# Mutating a minibinder against a Nocardia cofilin family protein

The target was a cofilin family protein from Nocardia.

Target sequence: MDNYSALWGRAAAYLWYGRPTEYAIVELSRHKNIPKLSTVSGDYDTFRGQLPKSDCRWALCLFTDELADGGSRGKFCFVSWLPEDAPAETAVRYRFHQAEHFDSLWKAVDEGFQHVAKTVAKIAARSYDDLAYKAVLDEVNRQIES

Starting binder: MRRRLRRARRIIEEAERALPGGLDLRDPESRREFDEVVDDVEAVLGPTALTIRLIFAFARRMARRR

All structures and binding outcomes described here were computed predictions rather than measurements.

## 1. Arg31Asn and Asp39Glu

The first variant combined Arg31Asn with Asp39Glu and ranked worse than the starting design, which remained the baseline. Both positions lay in the binder's second helix. Arg31 had rested against target Tyr14, formed a salt bridge with target Glu22 and hydrogen-bonded to target Thr39, while binder Asp39 had paired with target Arg10.

The variant could not be placed reliably on the target, so its contacts were unknown. Asparagine is neutral and much shorter than arginine, which plausibly cost the link to Glu22, but the longer acid at position 39 may also have contributed.

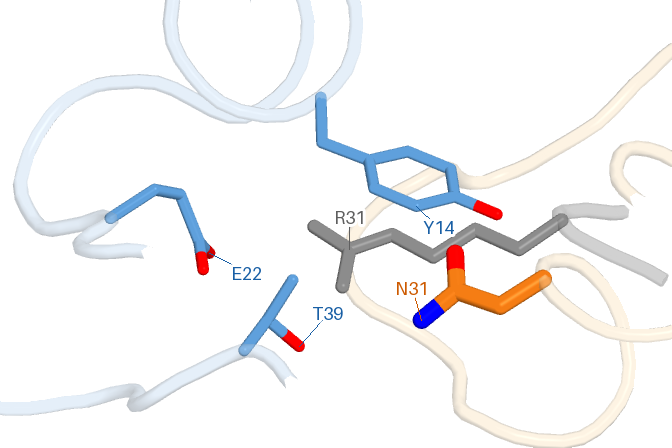
Arg31Asn beside target Tyr14, Glu22 and Thr39, with the old side chain in gray, the new one in orange and target residues in blue. Dashes in these pictures mark polar contacts in a single prediction; only those that persist from model to model count as bonds in the text.

## 2. Arg31Leu and Ala59Tyr

The calculation disfavored Arg31Leu together with Ala59Tyr, and no dependable binding mode emerged. Leucine could in principle cover target Tyr14, but it has no polar group to offer Glu22 or Thr39. Ala59, in the binder's third helix, had only grazed target Tyr17, and a tyrosine there would need much more room. Either mutation could have been responsible.

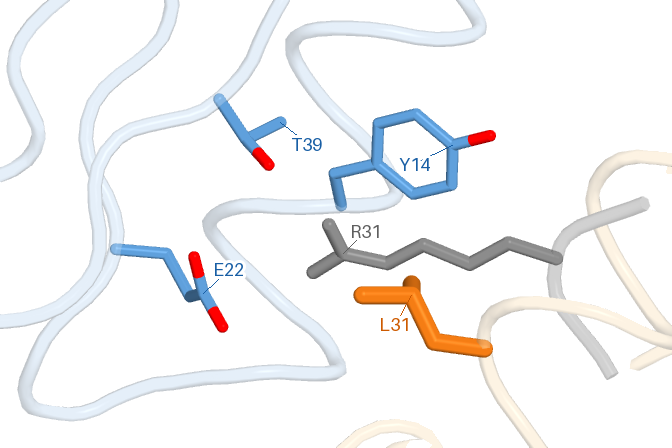
Arg31Leu with target Tyr14, Glu22 and Thr39.

## 3. Asp35Asn and Arg60Glu

With Asp35Asn and Arg60Glu, the ranking was essentially unchanged, and neither mutation was kept. Asp35, in the binder's second helix, had lain against target Arg10, formed a salt bridge with it and hydrogen-bonded to target Tyr14. Asparagine, similar in shape but uncharged, retained only the hydrogen bond.

In the third helix, Arg60 had skimmed target Tyr17 and His115, whereas Glu60 hydrogen-bonded to Tyr17. Binder Arg31 also gained packing against target Glu22, as did binder Phe56 against target Ala13. The salt bridge at position 35 may have been dispensable, or these gains may have offset its loss.

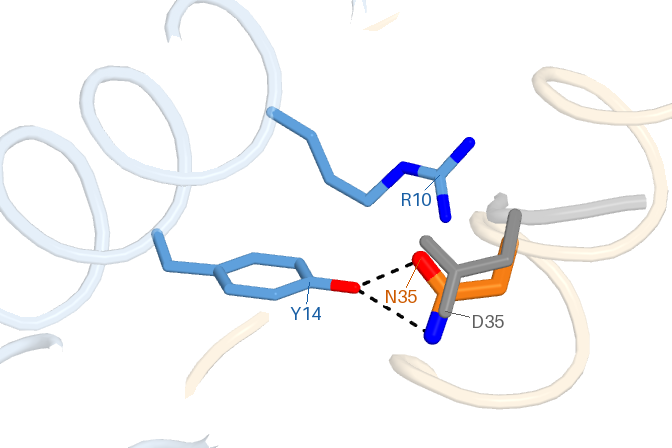
Asp35Asn with target Arg10 and Tyr14.

## 4. Asp35Gln and Ile52His

Pairing Asp35Gln with Ile52His gave a variant that ranked worse. Ile52, in the binder's third helix, had nestled against target Ser5, Ala108 and Glu111. The new complex was too uncertain to interpret, but histidine's flat, polar ring may have been a poor substitute for an aliphatic side chain. Meanwhile, glutamine removed the charge facing target Arg10 and extended the polar group by one carbon, which could have disturbed the hydrogen bond to target Tyr14.

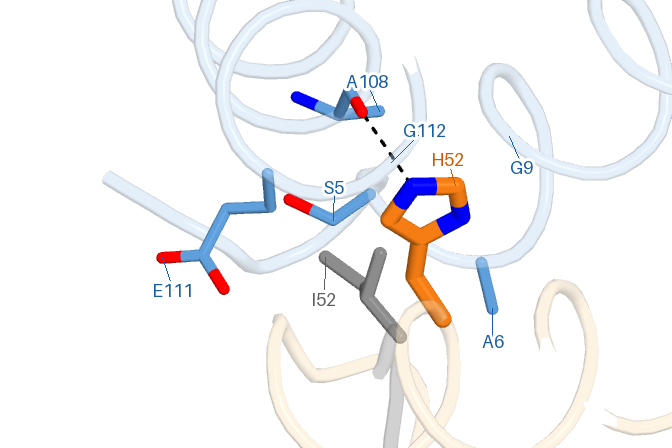
Ile52His among target Ser5, Ala6, Gly9, Ala108, Glu111 and Gly112.

## 5. Asp35Ile and Asp39Glu

Asp35Ile plus Asp39Glu was disfavored by the calculation. These mutations altered both binder aspartates that had paired with target Arg10, one helical turn apart, and the prediction failed to settle on a clear arrangement. An isoleucine side chain can form neither a salt bridge nor a hydrogen bond, while glutamate keeps the charge but changes its reach. Asp39Glu had now appeared in two disfavored variants, but never alone, so its own effect was unresolved.

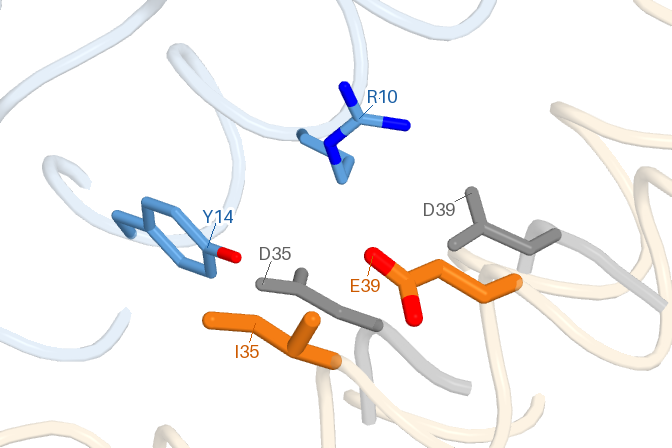
Asp35Ile and Asp39Glu with target Arg10 and Tyr14.

## 6. Asp35Leu and Arg53Glu

The variant carrying Asp35Leu and Arg53Glu ranked worse, leaving the starting design as the baseline. Arg53, in the binder's third helix, had formed a salt bridge with target Glu111, and reversing its charge would be expected to turn attraction into repulsion. Leucine at position 35 also gave up the carboxylate that had engaged target Arg10 and Tyr14. Without a trustworthy structure, both explanations remained inferences.

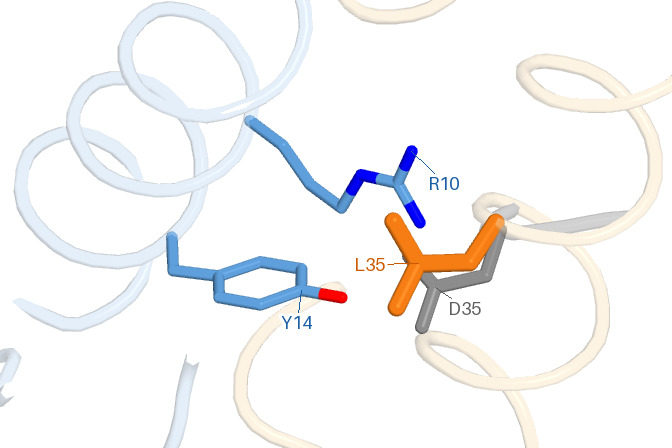
Asp35Leu near target Arg10 and Tyr14, with the variant superimposed on the baseline's pose.

## 7. Ala59Leu

Ala59Leu alone ranked far better and became the baseline. Where alanine had scarcely reached target Tyr17, leucine packed against it. The likely benefit was that a longer nonpolar side chain covered more of the aromatic ring, a common way to extend a hydrophobic interface.

Other contacts shifted too. Binder loop residue Arg26 gained contact with target Arg19, while binder Arg31 lost its hydrogen bond to target Thr39. Binder Glu42 and Ala49 lost their packing against target Ala6 and Glu111, respectively. The large improvement came despite those losses.

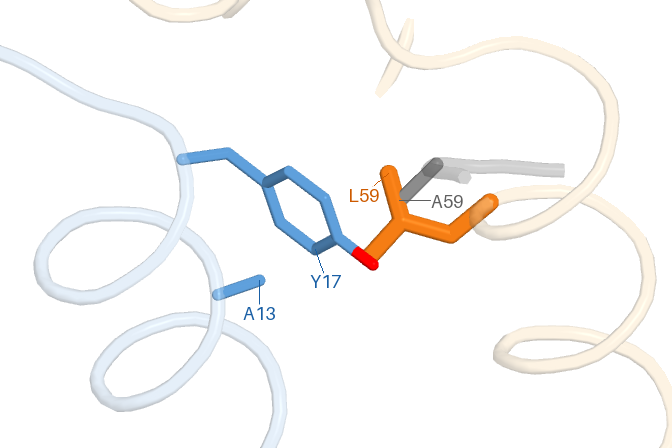
Ala59Leu with target Ala13 and Tyr17.

## 8. Ile52Leu and Leu59Ile

The calculation favored Ile52Leu combined with Leu59Ile, and both were carried forward. In the baseline, binder Ile52 had contacted target Ser5, Ala6 and Glu111; Leu52 met Ser5, Ala108 and Glu111. Ile59 preserved the packing against target Tyr17, and binder Arg31 recovered its hydrogen bond to target Thr39.

Leucine and isoleucine differ in where they branch, so the gain probably reflected a better fit of shapes. These modest contact changes did not reveal which swap mattered.

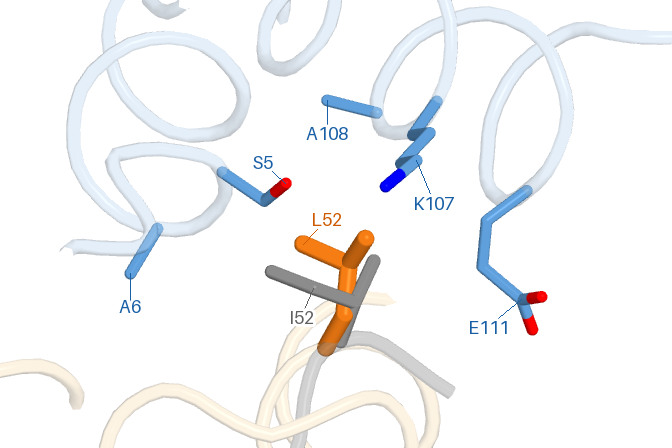
Ile52Leu among target Ser5, Ala6, Lys107, Ala108 and Glu111.

## 9. Asp35Tyr

On its own, Asp35Tyr ranked far worse than the baseline. The binder no longer had a well-defined position on the target, and here the damage could be assigned to position 35. Tyrosine removed the charge facing target Arg10 and put a bulky ring where a small group had hydrogen-bonded to target Tyr14. Since neutral asparagine had been tolerated in variant 3, albeit with a second mutation, size and hydrogen-bond geometry seemed a better explanation than charge alone.

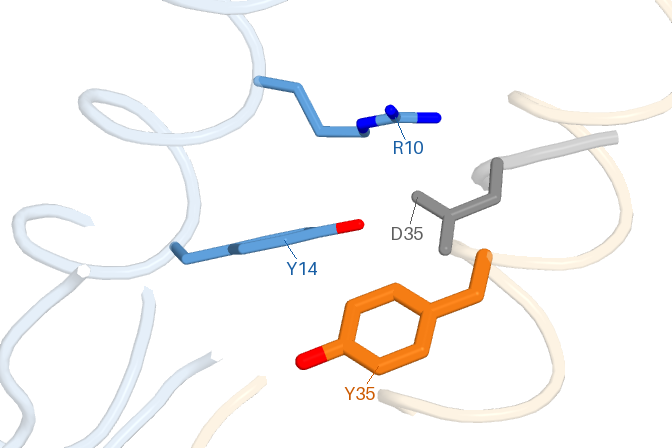
Asp35Tyr with target Arg10 and Tyr14.

## 10. Leu25Ala and Arg66Tyr

Leu25Ala with Arg66Tyr was strongly disfavored, and the modelled complex was unreliable. From a binder loop, Leu25 had reached target Ala13, Tyr14 and Tyr17, a patch that alanine's methyl group could hardly cover. Arg66, at the binder's C terminus, had made only glancing contact with target Arg19 and Pro20. That made the loss of leucine the likelier cause, although the mutations were not tested separately.

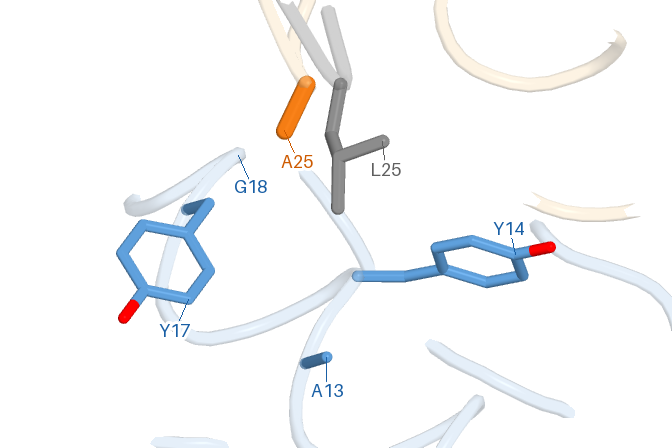
Leu25Ala with target Ala13, Tyr14, Tyr17 and Gly18.

## 11. Phe34Glu and Arg60Gln

Introducing Phe34Glu and Arg60Gln made the design rank far worse. Phe34, in the binder's second helix, had pressed against target Arg10, Ala13 and Tyr14, whereas binder Arg60 had merely brushed target Tyr17, Glu111 and Gly112. No credible docking was obtained for the variant. An acid might look attractive near Arg10, but it probably sacrificed aromatic packing and put a charge where water would have limited access. A contribution from Gln60 could not be excluded.

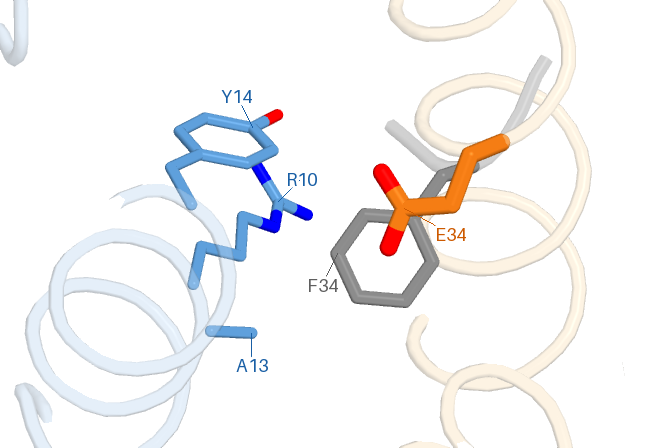
Phe34Glu with target Arg10, Ala13 and Tyr14.

## 12. Val38Tyr and Glu42Leu

Val38Tyr and Glu42Leu together ranked far better, giving a new baseline. Both sat in the binder's second helix. Val38 had contacted only target Arg10, but Tyr38 lay along Ala6, Gly9 and Arg10 and hydrogen-bonded to the backbone of Ala6 and Arg10. Leu42 settled against target Ala6, where Glu42 had only lightly touched Asn3 and Ala6.

Small residues such as alanine and glycine leave a helix's backbone accessible, which may explain why a large ring with a hydroxyl suited this spot. Leucine likewise offered a nonpolar partner for the alanine methyl group, so both mutations could have helped. Some packing was lost: binder Leu25 against target Ala13, and binder Phe34 and Asp35 against target Arg10.

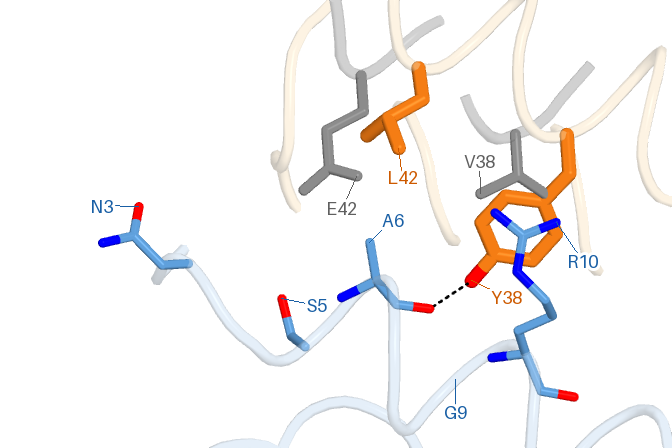
Val38Tyr and Glu42Leu with target Asn3, Ser5, Ala6, Gly9 and Arg10.

## 13. Leu25Ile and Tyr38Val

The calculation strongly disfavored Leu25Ile combined with the reversion Tyr38Val. Binder Ile25 kept leucine's contacts with target Tyr14 and Tyr17. Val38, however, reached only target Arg10, losing the backbone hydrogen bonds and the packing against Ala6 and Gly9. New packing of binder Pro47 against target Asn3, and of binder Arg53 against target Glu111, did not compensate. The contacts pointed to the missing tyrosine, though the altered branching at position 25 might also have carried a cost.

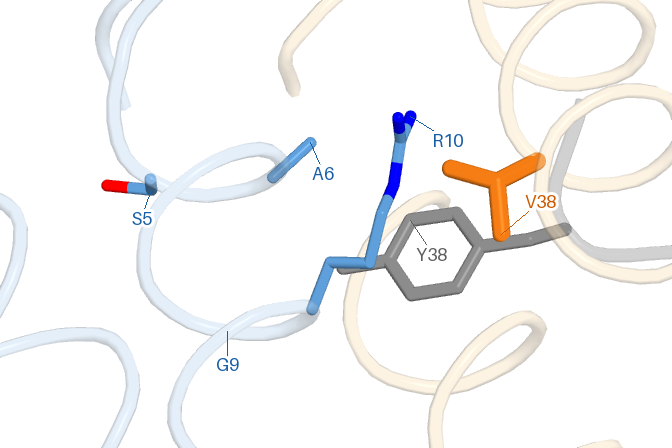
Tyr38Val with target Ser5, Ala6, Gly9 and Arg10.

## 14. Tyr38Val and Phe56Gly

Tyr38Val, this time with Phe56Gly, also ranked far worse, and the binder's placement became uncertain. Phe56, in the binder's third helix, had covered target Gly9, Gly112 and Phe113. The variant thus removed both aromatic rings that had met Gly9, presumably leaving a gap in the interface. Glycine also tends to destabilize helices, so the binder's own fold may have suffered.

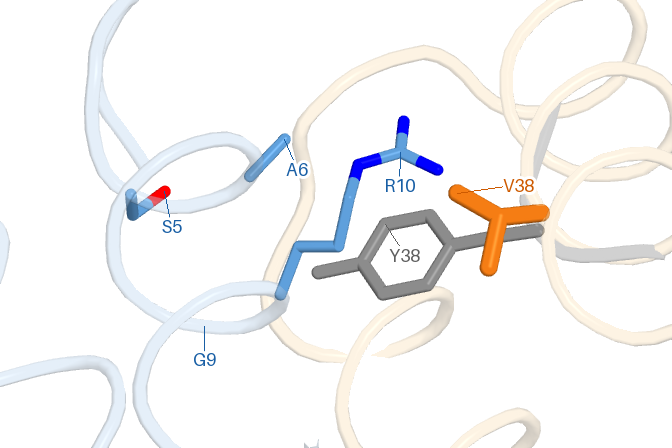
Tyr38Val near target Ser5, Ala6, Gly9 and Arg10, with the variant overlaid on the baseline's pose.

## 15. Asp39Gly and Arg60Gln

The combination of Asp39Gly and Arg60Gln ranked worse. Binder Gly39 made no persistent contact in place of the salt bridge to target Arg10. Binder Tyr38 also lost its packing against target Gly9 and its hydrogen bond to the Arg10 backbone. Position 60 stayed peripheral, going from faint contacts with target Tyr17, Gly112 and His115 to a faint one with Tyr17. A reasonable reading was that glycine both removed a useful charge and loosened the helix beside Tyr38, although its effect was not isolated.

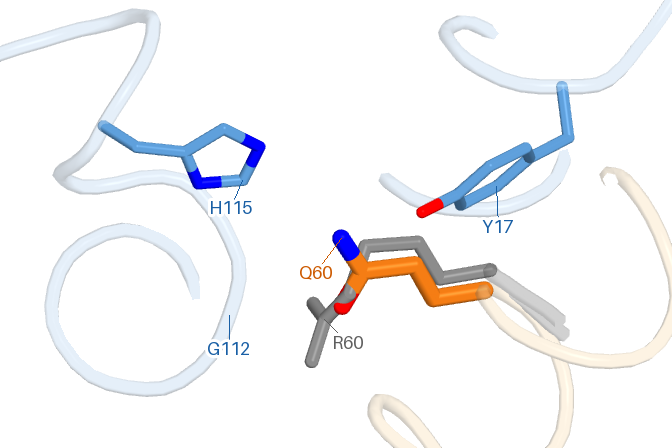
Arg60Gln with target Tyr17, Gly112 and His115.

## 16. Arg31Tyr

The single mutation Arg31Tyr was heavily disfavored by the calculation. Tyrosine still leaned against target Tyr14, but the salt bridge to target Glu22 and the hydrogen bond to target Thr39 disappeared. Binder Tyr38 also lost its packing against target Gly9.

Packing alone therefore seemed insufficient at position 31, consistent with the asparagine and leucine variants. Because variant 7 had improved while losing the Thr39 bond, the charge pair with Glu22 was probably the more important polar contact.

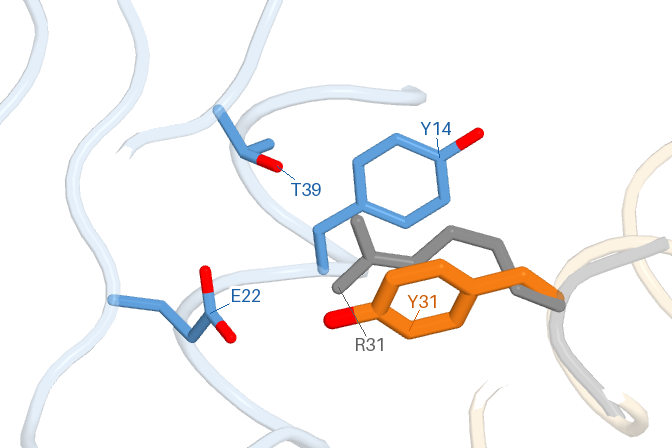
Arg31Tyr with target Tyr14, Glu22 and Thr39.

## The resulting design

The best design was variant 12, which ranked far better than the start and had a confidently predicted interface. Relative to the starting binder, it carried Val38Tyr, Glu42Leu, Ile52Leu and Ala59Ile.

Final sequence: MRRRLRRARRIIEEAERALPGGLDLRDPESRREFDEVYDDVLAVLGPTALTLRLIFAFIRRMARRR

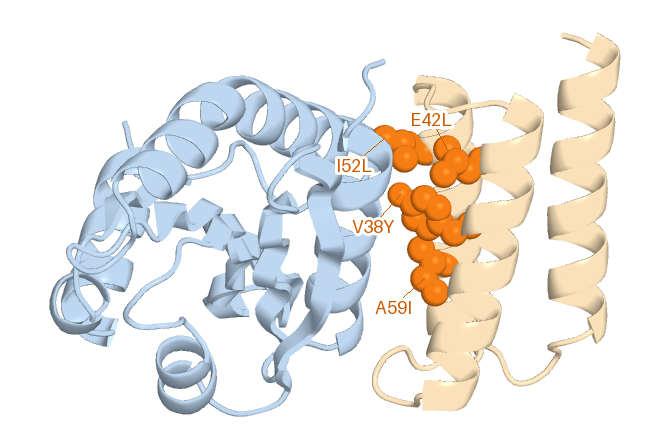
The whole final complex, with the target in pale blue, the binder in pale orange and side chains that differ from the start as orange spheres.

## What this target wants from a binder

The predictions favored broad nonpolar coverage of the target helix running from Ser5 to Gly18. The clearest evidence was at binder position 59, where leucine against target Tyr17 far outranked alanine, and isoleucine kept that contact. Binder Tyr38 and Leu42 were favored as a pair around target Ala6, with the tyrosine also reaching Gly9 and the backbone. The best design completed this surface with Leu25 and Phe34 around target Tyr14, Leu52 against target Ser5, Ala108 and Glu111, and Phe56 over target Gly9, Gly112 and Phe113.

The predictions also favored keeping specific polar partners: binder Arg31 for target Glu22 and Thr39, a short hydrogen-bonding residue at position 35 for target Tyr14, and aspartates at 35 and 39 facing target Arg10. Binder Arg53 supplied the opposite charge for target Glu111.

The clearest things to avoid were tyrosines at binder positions 31 and 35, each strongly disfavored alone. Evidence from paired mutations also argued against longer or nonpolar residues at 35, stripping the side chains at 25, 38, 39 or 56, placing histidine at 52, and introducing an acid at 34 or 53.